The target is 30S ribosomal protein S23 from Kosmotoga: MDYVKDIYEITRNFPNDEKFALTNQLRRAAISIPSNISEGSARKTKRDFCHFLDMARGSLNETVTQLLIAQKLNYISKEYLDNTLEKAERINMMLFKLKKAITQNMINEHQR

The starting nanobody, numbered sequentially along its chain: EVQLVESGGGLVQAGGSLRLSCVASGINVSSYALAWYRQPPGNERDWVATILEGLPIYADSVKGRFTVSRDNAKNTLYLQMNSLEPEDTATYYCWDMENDIWGQGTLVTVSS

In silico complex, binder last:
């Protein structure tokens, strides 16, 4: 949840004319990350879980692009961008490794 | 330098409970992706649980019985294990998913 909180805090300082544009899109994409992880974790099959993890990574990548746009528009500083992107990369790595762990468990069970 | 030290393992009867601790140094548990893995005797390491952005995520085999949590002040990741079964017998490891660093493990033995 720390990443979603960071996005909400960063976007509070966006111009009001972005309220229904970049601010809304960035917040929606950020919320979709934990939403897809939670949905996947409730699924009965590991294949479905992996699918939702891929969707979470897609939403994460969307926020990265939107944060780059925000920095180019001078809505956020380079320092905030770099710190937030470092956190995004950590989440991306964890999603990737979690998917690999789930896939390895599927292989082990199937080979038994 | 990142170090992870697990503790809290031991012998417990089926139906019992244990709480494992993973004390981290060189990283903050709030900022880094830490996971619990276990290695049953004669088997490969299996993923058990992790916290991703404050969201606890579990392998199917432990859902409803295990709870992962963290204490940022003590820089510690916890695994509360309830309703233990003999199949939960394993060496439990804390893993830093970003740096690929493992703790030394703590043995949990569940007797029938």
């Amino acid at each position: 949840m720390d990443y979603v909180k960071d996005i909400y805090e960063i976007t509070r300082n966006f111009p009001n004319d972005e309220k229904f544009a970049l601010t809304n899109q960035l917040r929606r994409a950020a919320i979709s990350i934990p939403s897809n992880i939670s949905e996947g974790s409730a699924r009965k099959t590991k294949r479905d879980f992996c699918h939702f993890l891929d969707m979470a990574r897609g939403s994460l990548n969307e926020t990265v692009t939107q944060l780059l746009i925000a920095q180019k528009l001078n809505y956020i500083s380079k320092e905030y961008l770099d710190n937030t992107l470092e956190k995004a990369e950590r989440i991306n790595m964890m999603l990737f490794k979690l998917k690999k762990a789930i896939t390895q468990n599927m292989i082990n069970e199937h080979q038994r | 330098e990142v170090q992870l030290v697990e503790s809290g393992g031991g012998l417990v009867q089926a139906g019992g409970s244990l709480r494992l601790s993973c004390v981290a140094s060189g990283i903050n548990v709030s900022s880094y992706a830490l996971a619990w893995y276990r290695q049953p005797p004669g088997n490969e390491r299996d993923w058990v649980a992790t916290i991703l952005e404050g969201l606890p995520i579990y392998a199917d085999s432990v859902k409803g019985r295990f709870t992962v949590s963290r204490d940022n002040a003590k820089n510690t990741l916890y695994l509360q294990m309830n309703s233990l079964e003999p199949e939960d017998t394993a060496t439990y490891y804390c893993w830093d998913m970003e740096n690929d660093i493992w703790g030394q493990g703590t043995l949990v033995t569940v007797s029938s």

Nothing here has been measured; all structures and effects on binding are computed predictions.

## Step 1: CDR1, CDR2 and CDR3

For Y32N + I57V + M97F + E98D, the predicted change in binding is a large decrease. In the parent, here the starting design, Tyr32 grazes target Arg90, Ile57 packs against target Ile37, Phe49 and Leu98, Met97 lies on target Met94 and Lys97, and Glu98 forms a salt bridge with Arg90. The variant has no reliable pose, and no single change can be blamed. All are dropped.

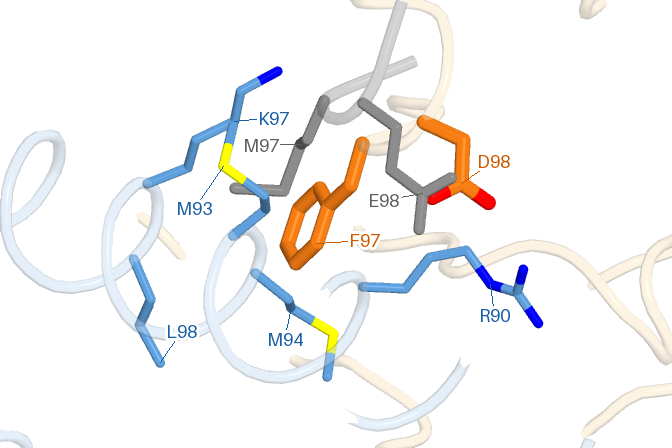
M97F and E98D near target Arg90, Met94 and Lys97, with old side chains gray, new ones orange and target residues blue. Dashes in these pictures mark polar contacts in a single prediction; some don't hold up in repeat predictions, and the text doesn't count them.

## Step 2: position 53

The E53M variant's predicted binding roughly matches the parent's. In CDR2, Glu53 hydrogen-bonds to the backbone of target Met1, Asp2 and Tyr3 and rests on Ile91. Methionine gives up those bonds, keeps Ile91 and adds target Ile33 and Ile37. Nonpolar packing seems to offset the lost polar contacts. The parent stays.

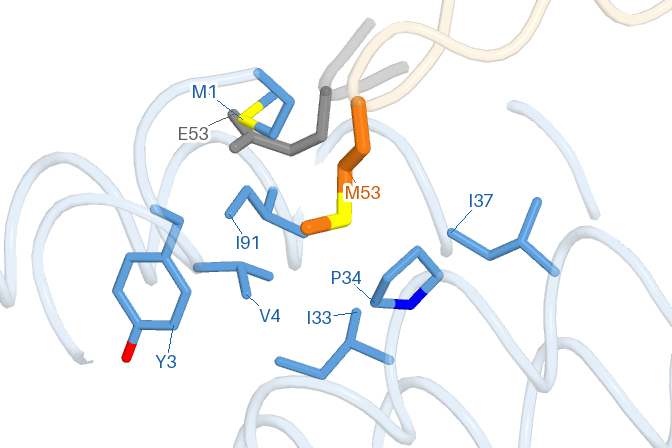
E53M among target Met1, Ile33, Ile37 and Ile91.

## Step 3: CDR1 and CDR2

Compared with the parent, S30D + Y32W + T50Y + I51Q produces much looser predicted binding. Binder Ser30 and Tyr32 only brush target Asp2 and Arg90, while Thr50 and Ile51 make no lasting contact. No dependable pose remains. Added bulk or a disturbed CDR2 could be responsible, but the contacts cannot say. The set is discarded.

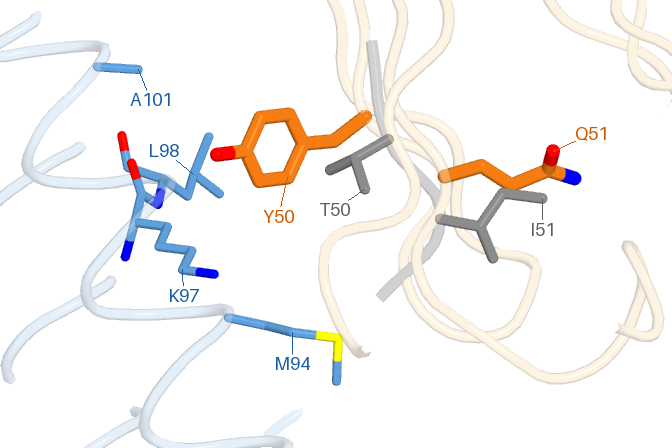
T50Y and I51Q with target Met94, Lys97 and Leu98.

## Step 4: position 52

With L52F, modelled binding is diminished. Leu52 in CDR2 sits on target Met94 and Leu95; phenylalanine keeps Met94 but swaps Leu95 for Ile37 and Ile91. The pose shifts: the binder's framework Trp47 leaves target Ala101 and Ile102 for Phe49, and CDR3 rearranges its contacts. The ring is probably too bulky for this spot, and leucine stays.

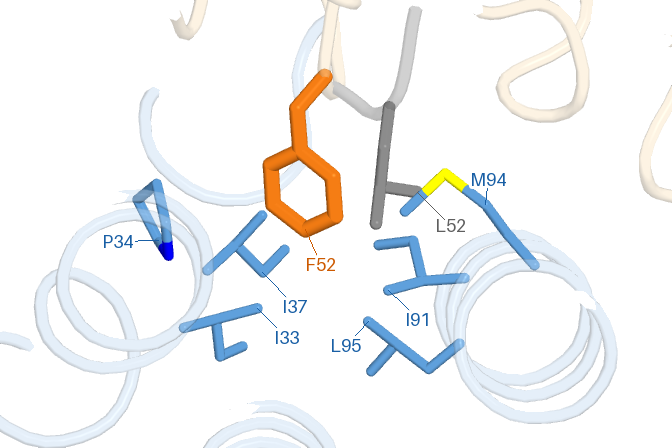
L52F among target Ile37, Ile91, Met94 and Leu95.

## Step 5: all three loops

The prediction for S31T + Y32N + E53M + N99T is greatly improved binding. Met53 trades the hydrogen bonds to the target's N-terminus for packing on Ile33, keeping Ile91. Binder positions 31 and 32 still only skim target Arg90, and 99 still has no stable contact. Binder Glu98 shifts its packing from Arg90 to Met94, and Leu55 loses target Ser38.

E53M alone was neutral, and these contacts do not explain so large a gain. The credit belongs to the set, which becomes the parent.

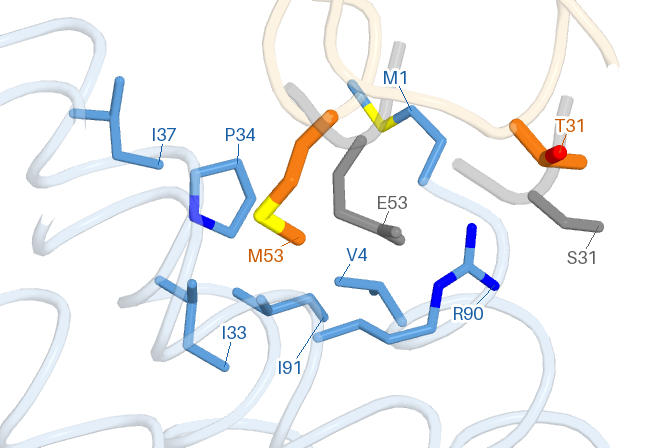
E53M and S31T with target Ile33, Arg90 and Ile91.

## Step 6: positions 31, 50, 52 and 55

For T31S + T50S + L52V + L55F, computed binding falls steeply. The parent's Thr31 and Thr50 lightly touch target Arg90 and Leu98, while Leu52 rests on Met94 and Leu55 on Pro34 and Ile37. The variant finds no reliable pose. Reshaping both leucines is a plausible cause, though neither change is isolated. None is kept.

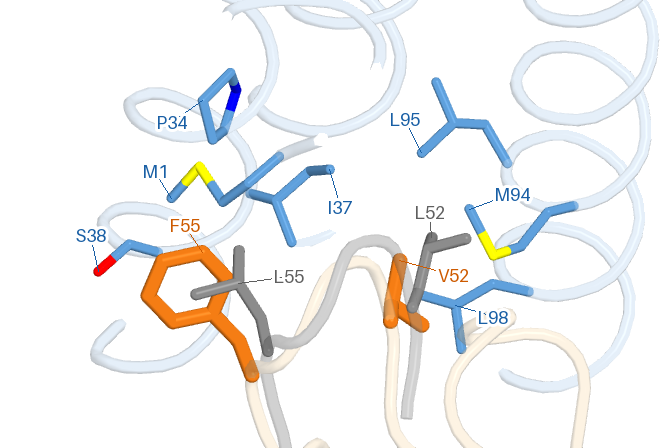
L55F and L52V near target Pro34, Ile37 and Met94.

## Step 7: position 52

The L52K variant is predicted to underperform the parent badly. Leucine covers target Met94, whereas lysine yields no trustworthy pose. A charge is likely costly to bury against this nonpolar surface, and the change is dropped.

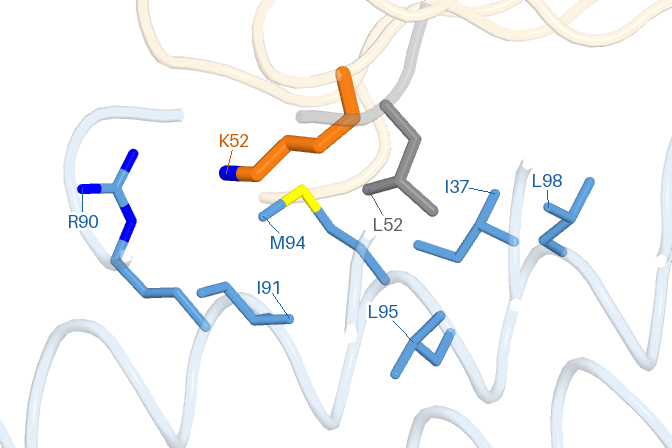
L52K laid onto the parent's pose, near target Ile91, Met94 and Leu95.

## Step 8: position 52

Against the parent, L52A gives far weaker predicted binding, also without a settled pose. A methyl group probably cannot replace leucine's packing on target Met94. Together with phenylalanine and lysine, this suggests the site needs both leucine's size and its nonpolar character. Leu52 remains.

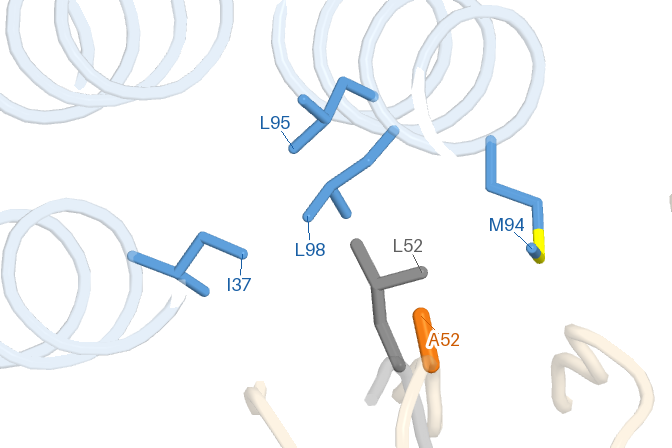
L52A laid onto the parent's pose, near target Met94 and Leu95.

## Step 9: position 55

With L55Y, expected binding is sharply reduced. Leu55 in CDR2 lies against target Pro34 and Ile37, and tyrosine leaves no convincing pose. There may be too little room for a ring against this helix, which would also fit L55F in step 6. The parent stands.

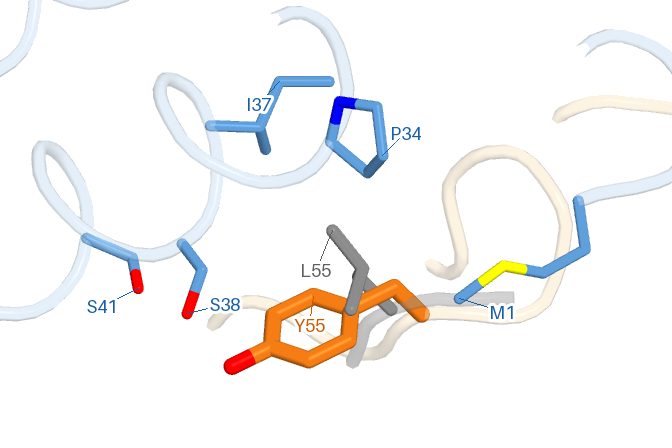
L55Y laid onto the parent's pose, beside target Pro34, Ile37 and Ser38.

## Step 10: position 57

The prediction for I57K is severely impaired binding. Ile57 in CDR2 packs against target Ile37 and Phe49; the lysine variant has no dependable pose. These hydrophobic neighbours offer a charge no partner, which probably explains the loss. Isoleucine is retained.

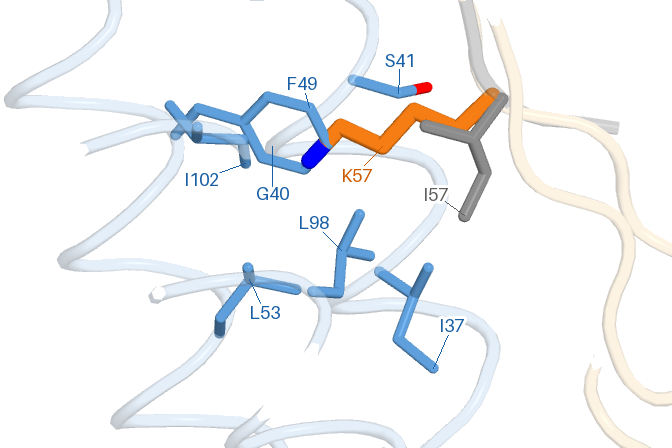
I57K laid onto the parent's pose, near target Ile37, Phe49 and Leu98.

## Step 11: position 55

For L55V, the predicted change in binding is an increase. Valine keeps target Ile37 and exchanges Pro34 for Ser38. Its binder neighbours gain too: Leu52 adds target Ile37 and Leu95, and Met53 picks up Pro34. The shorter side chain appears to let CDR2 settle closer, consistent with the poor showing of rings here. This variant becomes the parent.

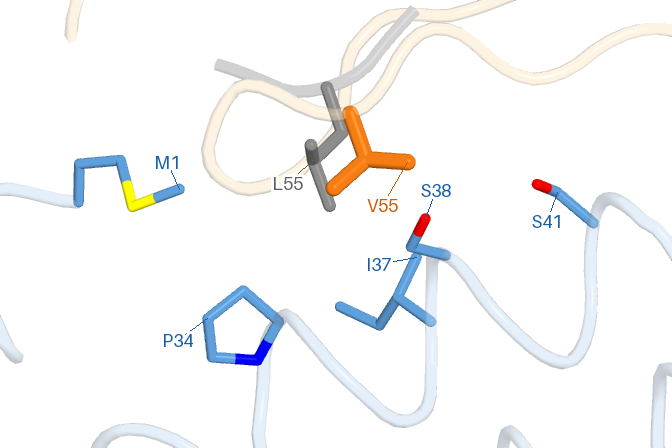
L55V beside target Pro34, Ile37 and Ser38.

## Step 12: CDR2 and CDR3

The M53E + V55F + I57V + M97F variant's modelled binding falls far below the parent's. Glu53 regains hydrogen bonds to the target's N-terminus but loses Ile33, Pro34 and Ile37. Phe55 moves to target Met1 and Pro34, and Val57 exchanges Ile37 for Leu98, so none of these positions still covers Ile37.

In CDR3, Phe97 retains target Lys97 but loses Met94, Leu98 and the backbone hydrogen bond, while Trp95 slips off Lys97. Lost hydrophobic packing is the likely cause, though it cannot be assigned to one change. All are dropped.

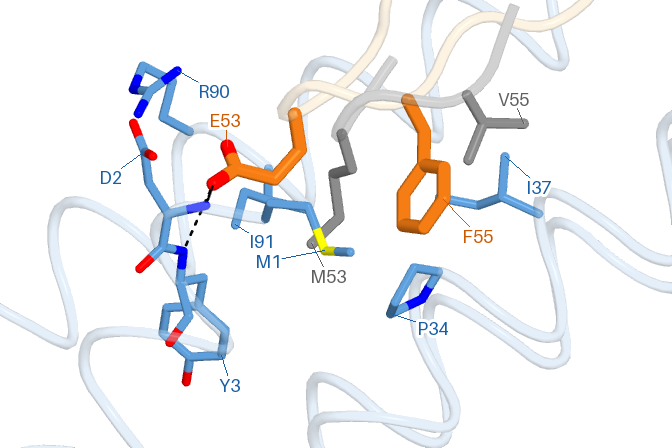
M53E and V55F near target Met1, Pro34, Ile37 and Ile91.

## Step 13: position 31

Relative to the parent, T31S produces about equivalent predicted binding. Thr31 in CDR1 grazes target Asp2 and Met94; serine instead makes a backbone hydrogen bond to Arg90. Either small polar residue seems adequate at this edge, so S31T is unlikely to explain step 5 alone. Threonine stays.

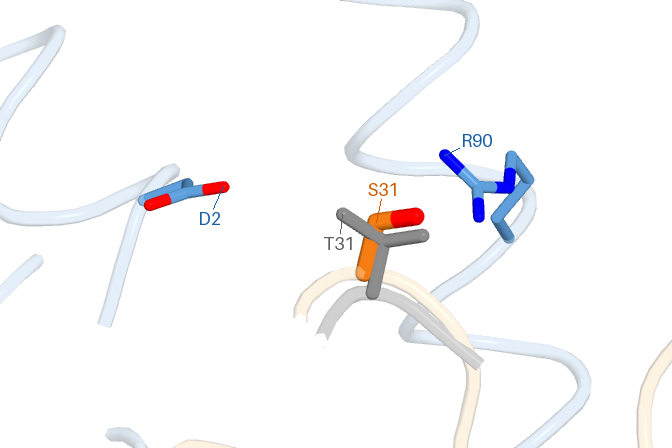
T31S with target Asp2 and Arg90.

## Step 14: position 53

With M53I, computed binding is greatly diminished. Met53 spreads over target Ile33, Pro34, Ile37 and Ile91, but isoleucine gives no reliable pose. Glutamate and methionine both work here, and both are long and unbranched near the backbone, so shape may matter more than hydrophobicity. Methionine is kept.

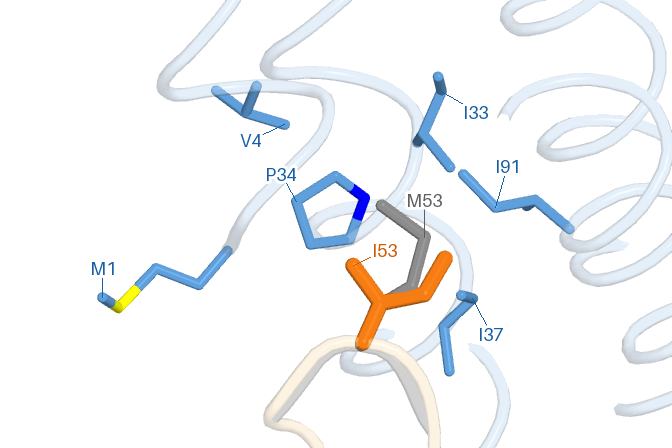
M53I among target Ile33, Pro34, Ile37 and Ile91.

## Step 15: position 59

The prediction for A59G is much poorer binding. Ala59 in CDR2 only brushes target Asn105, and glycine makes no lasting contact. More is lost in the binder's framework: Asn43's packing on target Arg112, and the backbone hydrogen bonds of Glu44 to Arg112 and Arg45 to Asn108. Glycine's flexibility may loosen this neighbouring region. Alanine stays.

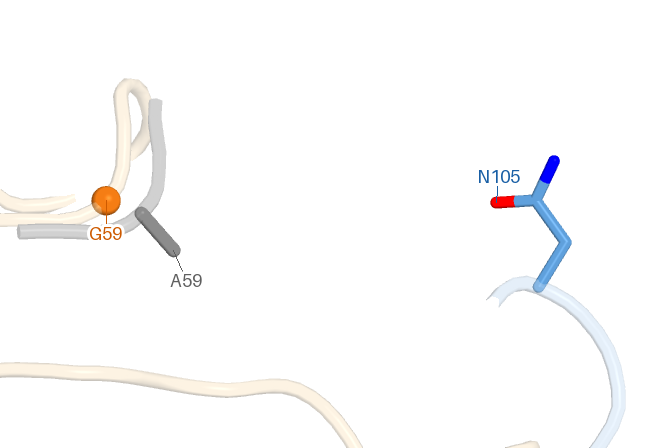
A59G beside target Asn105.

## Step 16: position 98

For E98Y, predicted binding shows essentially no change. Glu98 in CDR3 packs and forms a salt bridge with target Arg90. Tyrosine loses the charge pair but keeps the packing, adding Met93 and a backbone hydrogen bond to Lys97. The exchange looks even, and the parent is retained.

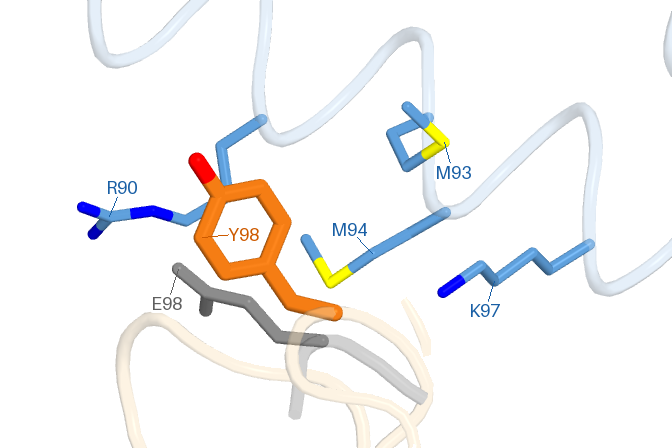
E98Y near target Arg90, Met93 and Lys97.

## What the target wants

The best design comes from step 11 and carries S31T + Y32N + E53M + L55V + N99T. It has a confidently modelled interface and far better predicted binding than the start.

Its sequence: EVQLVESGGGLVQAGGSLRLSCVASGINVSTNALAWYRQPPGNERDWVATILMGVPIYADSVKGRFTVSRDNAKNTLYLQMNSLEPEDTATYYCWDMETDIWGQGTLVTVSS

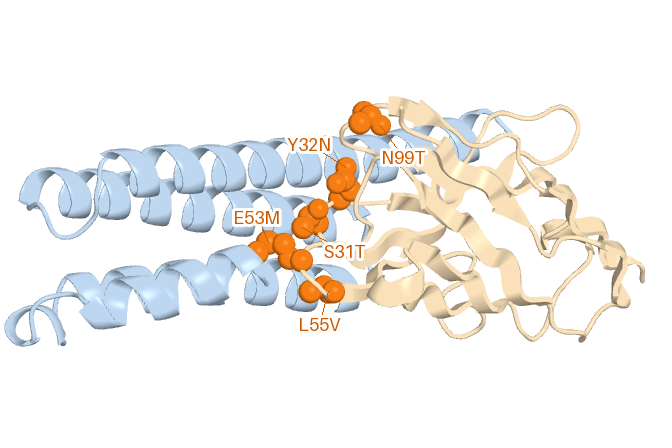
The final complex, target pale blue and binder pale orange, with side chains that differ from the start as orange spheres.

The predictions favor a closely fitted, nonpolar CDR2 over the target's helical patch around Ile37, Ile91, Met94 and Leu95. That means leucine at binder position 52, a long unbranched residue such as methionine at 53, compact valine at 55, and isoleucine at 57, reaching target Phe49.

Alongside, binder Ala33 and Met97 cover target Met94, Trp95 and Met97 lie on Lys97, and Trp47 covers Leu98, Ala101 and Ile102. Framework residues 43 to 46 engage target Asn108 and Arg112, and binder Asp60 pairs with target Lys46. None of these binder residues was changed on its own, so their individual worth is unknown.

The edges are more forgiving, accepting serine or threonine at binder position 31 and glutamate or tyrosine at 98. The predictions argue against lysine at 52 or 57, rings at 52 or 55, alanine at 52, isoleucine at 53 and glycine at 59.